# Swapping residues in a minibinder for a Janthinobacterium DUF306 domain-containing protein

Target sequence: MLHRLKYLLLAAAIAMAGGCAATSDSAKPDNGLAPQASLTNTYWKLTQLDGAPVTMAPQQEREVRITLSDDGKVTGFTGCNRVMGGYTLAGTALRFTQLAGTRMACPPPLMQLESAVLANLNSVTGYQLEGEKLILLKDGAPVARFESVYL

Starting binder: MEELLEEVREEFEREVGDDAEVAVYEKDEPIAALLIDADAPPEKKEELLRRFMERLEAAGLKVEFLDSWIQPPDEDDDRAYWFVGLRVSQ

Nothing here was measured experimentally: all structures and binding effects were computational predictions.

## Y25I and F83L

Binder strand residue Y25 lay against target Q98, L99 and A100, while F83, on another binder strand, touched target M84. The pair was predicted to be strongly unfavorable, and the starting design stayed the incumbent. No reliable pose emerged. Losing aromatic surface may have hurt, but neither swap could be singled out.

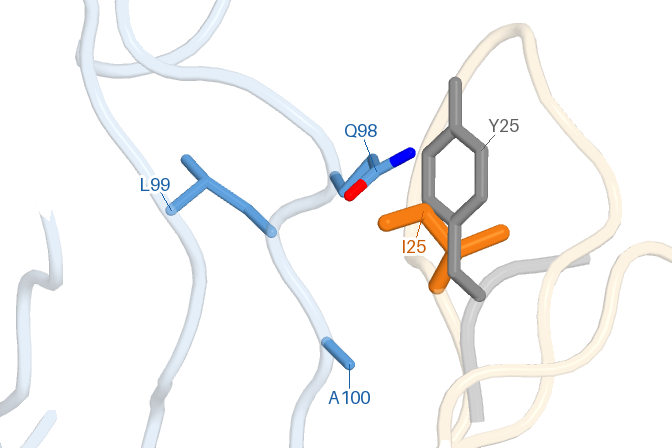
Y25I by target Q98, L99 and A100, with the old side chain gray, the new one orange and target residues blue. Throughout, dashed lines are the polar contacts of just the one model drawn; the description keeps to bonds found in a majority of the models.

## Y25H and Q71H

This candidate changed the same tyrosine along with binder strand residue Q71, which touched target T75. Predicted affinity was lower than the incumbent's. Both histidines kept the old partners, and H25 added a hydrogen bond to the backbone of target L99, so the contacts didn't explain the drop.

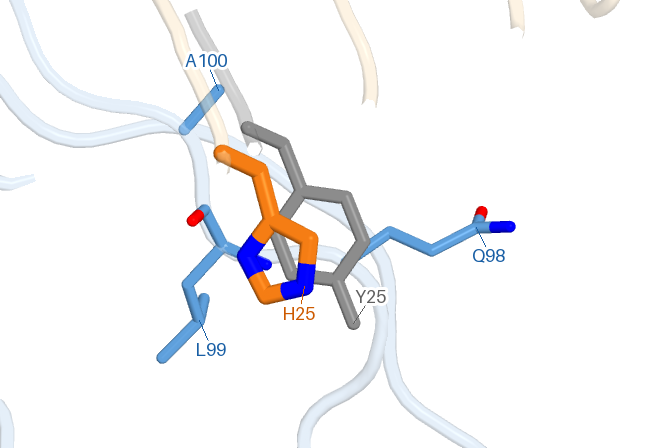
Y25H beside target Q98, L99 and A100.

## Y25W

Here only the tyrosine facing target Q98–A100 changed. The model said Y25W greatly weakened the interface. It found no convincing pose, perhaps because the larger indole couldn't fit against that loop.

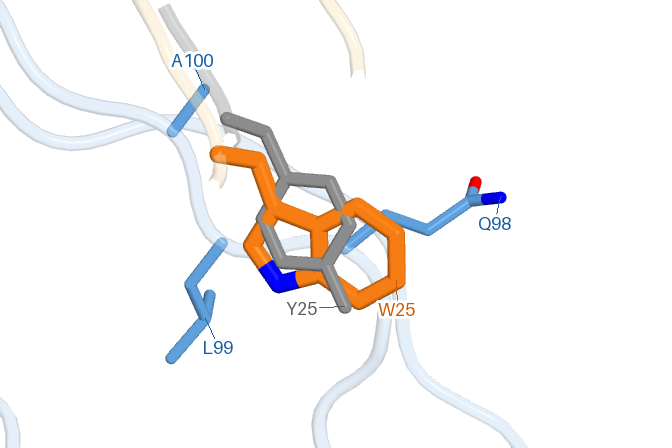
Y25W with target Q98, L99 and A100.

## D76E

Binder loop residue D76 formed a salt bridge with target R65. The D76E candidate was predicted to perform on par with the incumbent and wasn't kept. E76 rested on target Y43 and R62 instead, while binder D77 gained a bridge to R62, plausibly an even trade.

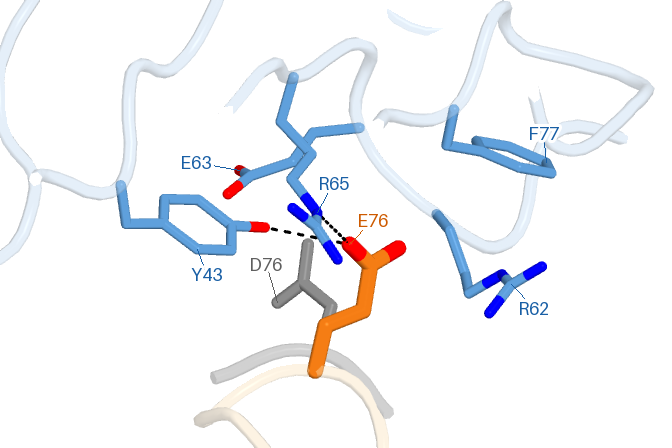
D76E among target Y43, R62 and R65.

## A23M and D76E

D76E returned alongside a swap at A23, a binder strand residue nestled against target M84 and A100–T102. Predicted binding worsened. M23 additionally reached target R82 and V83, while E76 hydrogen-bonded to target Y43 but sat near the like-charged E63. Since D76E alone was neutral, I suspected the methionine of crowding a snug site.

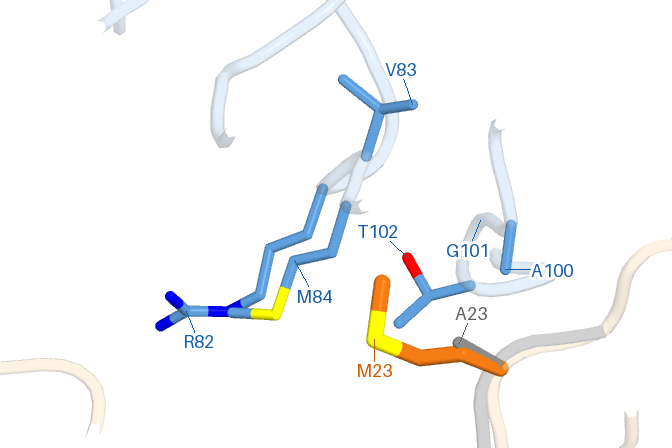
A23M against target R82–M84 and A100–T102.

## E29D and D67P

Binder loop residue E29 grazed target Q98, and strand residue D67 formed a salt bridge with target K73. As I read the prediction, this was a big loss for binding, with no trustworthy pose. Proline removes the charge and tends to disrupt strands, though neither swap was tested alone.

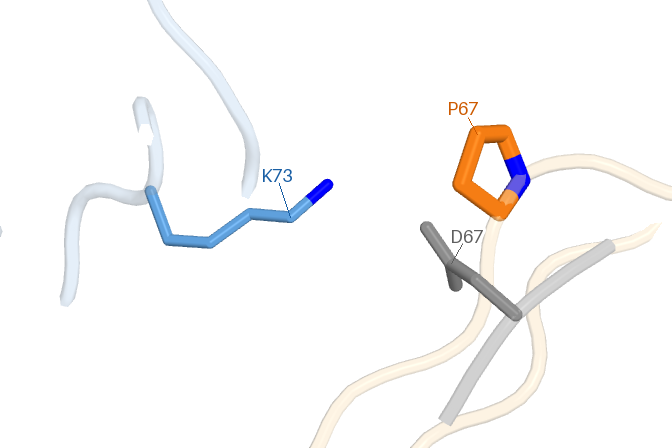
D67P near target K73.

## V24H

Binder strand residue V24 made a backbone-to-backbone hydrogen bond with target G101 and leaned on R103. The computed effect was unfavorable. H24 kept both contacts and hydrogen-bonded to R103, but binder A23 came away from target M84. The new bond may not have repaid the disturbed packing.

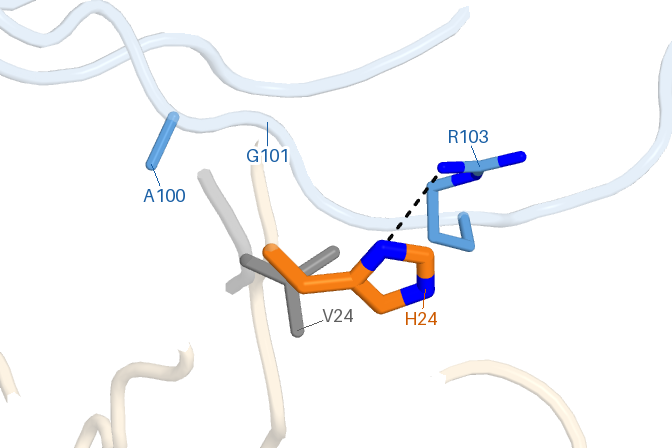
V24H beside target A100, G101 and R103.

## V22S and W69D

On the binder's strands, V22 brushed target G101 and T102, and W69 rested on target K73. Modelled affinity was far lower than the incumbent's, and no dependable pose came back. Replacing two hydrophobic residues with small polar ones might have undermined the sheet, the interface or both.

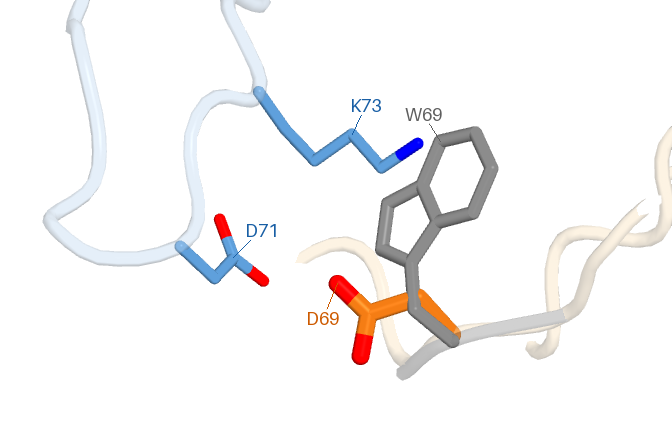
W69D laid onto the earlier design's pose, near target D71 and K73.

## E75P and D77E

In one binder loop, E75 touched target Y43 and L151, and D77 formed a salt bridge with target R82. The candidate was predicted to outperform the incumbent, and both swaps carried forward.

P75 stayed on Y43, and E77 bridged both target R62 and R82, although binder D76 lost its bridge to target R65. Glutamate's longer reach or a proline-stiffened loop could have helped.

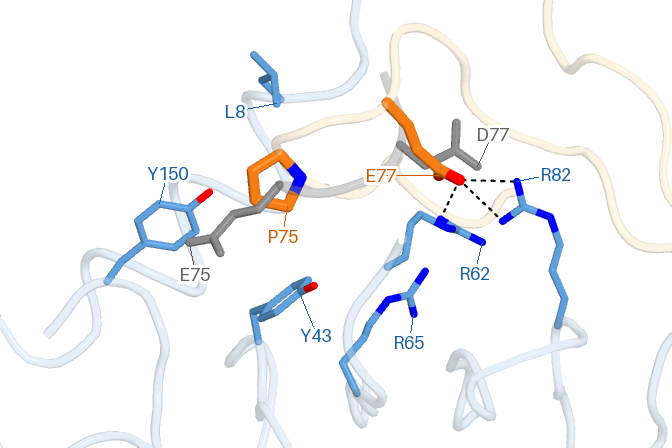
E75P and D77E near target Y43, R62, R65 and R82, with the old binder laid onto the new pose.

## E6D

In the new incumbent, helix residue E6 formed a salt bridge with target R103. Predicted binding held with E6D, which wasn't adopted. The pose shifted and D6 had no lasting target contact, suggesting that this bridge was dispensable.

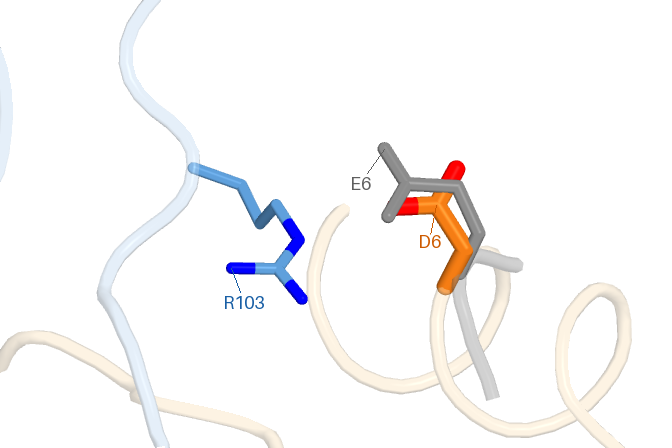
E6D near target R103.

## V22I

Binder V22 only skimmed target G101–R103 from its strand. To my eye, the prediction for V22I was a major loss for binding. I22 skimmed the same residues, but the pose moved and binder W69 lost contact with target M84. The local contacts explained little; perhaps the extra carbon upset the binder's own packing.

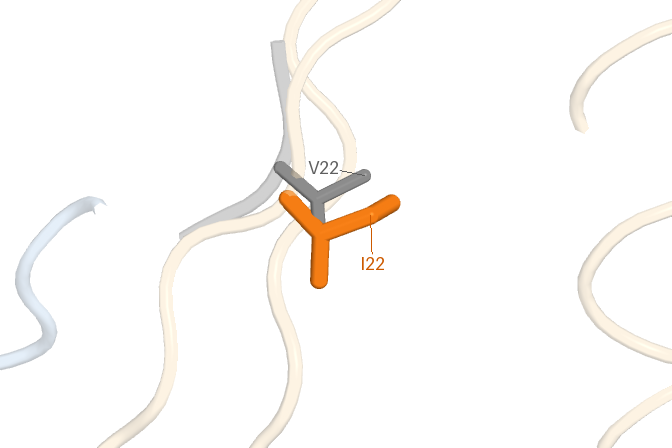
V22I, with no target residue close enough to be drawn.

## I31V and Y81V

Binder strand residues I31 and Y81 sat against target Q98 and R82, respectively. The double swap was computed to be unfavorable. Both valines hardly reached those partners, although binder E29 gained a backbone hydrogen bond to Q98. Thinner packing at either site could have been responsible.

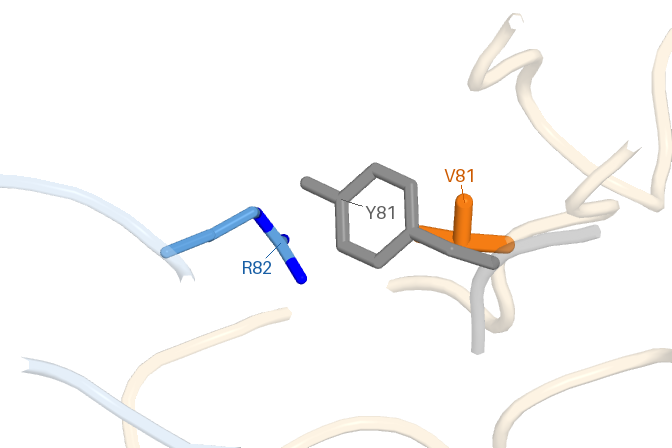
Y81V beside target R82.

## E26I

Binder loop residue E26 formed a salt bridge with target R103. With E26I, predicted affinity was higher, and this candidate became the incumbent.

In a shifted pose, I26 made a backbone-to-backbone hydrogen bond with target L99 and settled against L99, A100 and L118. Binder K27, E29 and Q71 gained contacts with target N122, Q98 and M84, respectively. Meanwhile, binder A23 left M84, and binder Y25 drew back from Q98 and L99. Covering the hydrophobic patch was probably worth more than the salt bridge.

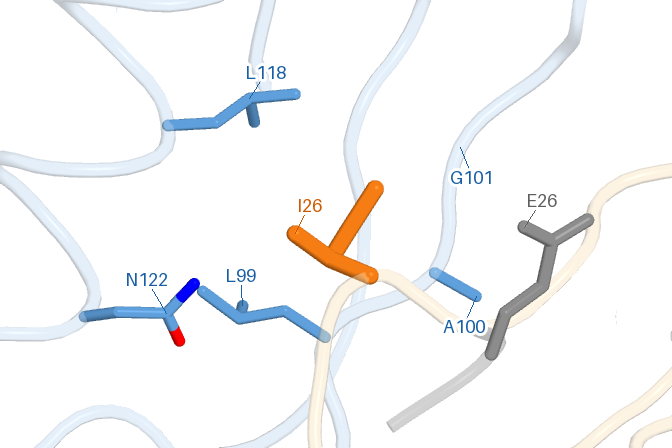
E26I near target L99, A100, L118 and N122, with the old binder laid onto the new pose.

## E6D and G85F

Binder E6 now only grazed target R103, and the binder's G85, on a strand, had no consistent target contact. The model said the pair strengthened the interface, and both swaps were kept.

D6 formed a salt bridge with R103, while F85 covered target M84, G85, Q98 and A100. Binder A23 regained M84 as Q71 lost it, and binder D74 and F83 picked up target Y43 and T75, respectively. The ring plausibly filled a gap, but E6D had been neutral only in an earlier background, so the credit stayed unresolved.

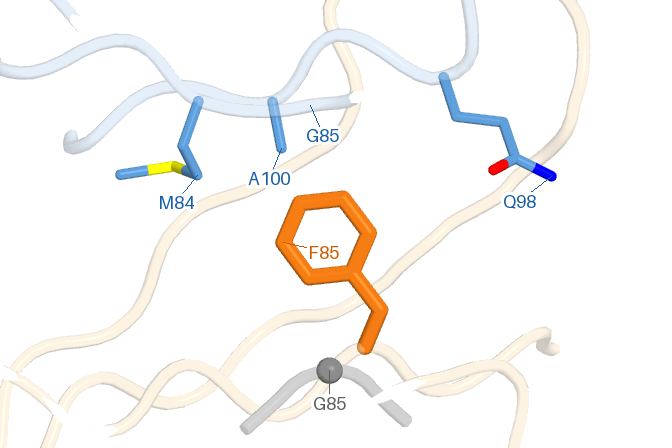
Binder G85F against target M84, G85, Q98 and A100.

## Y25L

By now, binder Y25 made only glancing contact with target L99, A100 and R103. The Y25L candidate was predicted to perform about as well as the incumbent, which stayed. L25 lay against target Q98–A100, but binder I26 lost its backbone bond to L99 and its packing on L99 and A100. The two neighbors seemed to compete for that loop.

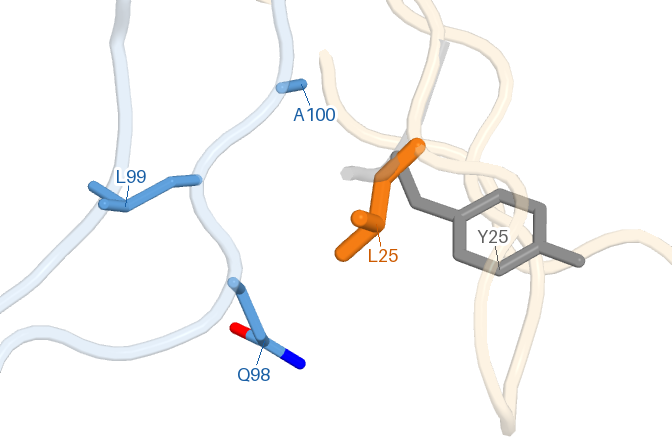
Y25L beside target Q98, L99 and A100.

## K45R and D74E

Binder helix residue K45 had no stable target contact, while loop residue D74 touched target Y43 and formed a salt bridge with R65. Predicted binding held, and neither swap was kept.

R45 remained unengaged. E74 kept the bridge and traded Y43 for a hydrogen bond to target T75. Binder D76 gained a bridge to target R62, while binder W69 and F83 lost target M84 and T75, respectively. These changes apparently cancelled out.

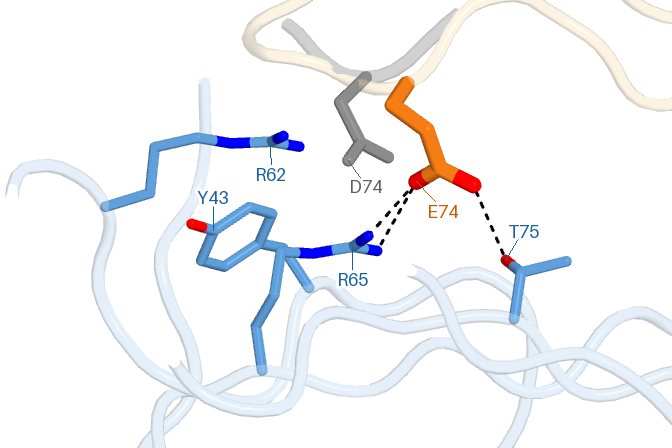
D74E among target Y43, R62, R65 and T75.

## The design with E6D, E26I, E75P, D77E and G85F

The best design overall carried these five swaps. It was predicted to bind far better than the start, with a confidently modelled interface.

Final binder: MEELLDEVREEFEREVGDDAEVAVYIKDEPIAALLIDADAPPEKKEELLRRFMERLEAAGLKVEFLDSWIQPPDPDEDRAYWFVFLRVSQ

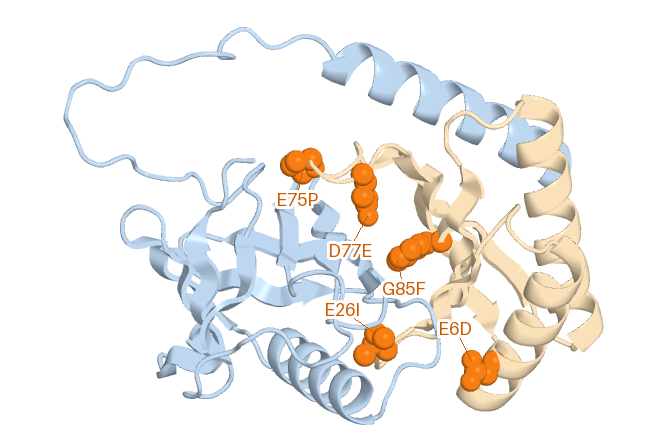
The whole final complex, with the target pale blue, the binder pale orange and side chains that differ from the start as orange spheres.

## What this target wants from a binder

The predictions favored hydrophobic cover over target M84, L99, A100 and L118, supplied by a small A23, an aliphatic I26 and an aromatic F85. Binder V24 and I26 added backbone hydrogen bonds to target G101 and L99.

Around that core, the favored design matched acidic side chains to the target's basic ones: binder E2 and D6 to R103, D67 to K73, D74 to R65, and E77 to R62 and R82. It also set binder P75 against target Y43 and kept aromatics at binder positions 69, 81 and 83.

The predictions argued against extra bulk at binder position 22 and probably 23, histidine at 24 and tryptophan at 25, although leucine at 25 was tolerated in the final background. Paired swaps suggested, less firmly, avoiding proline in a strand and shrinking the sheet's hydrophobic side chains.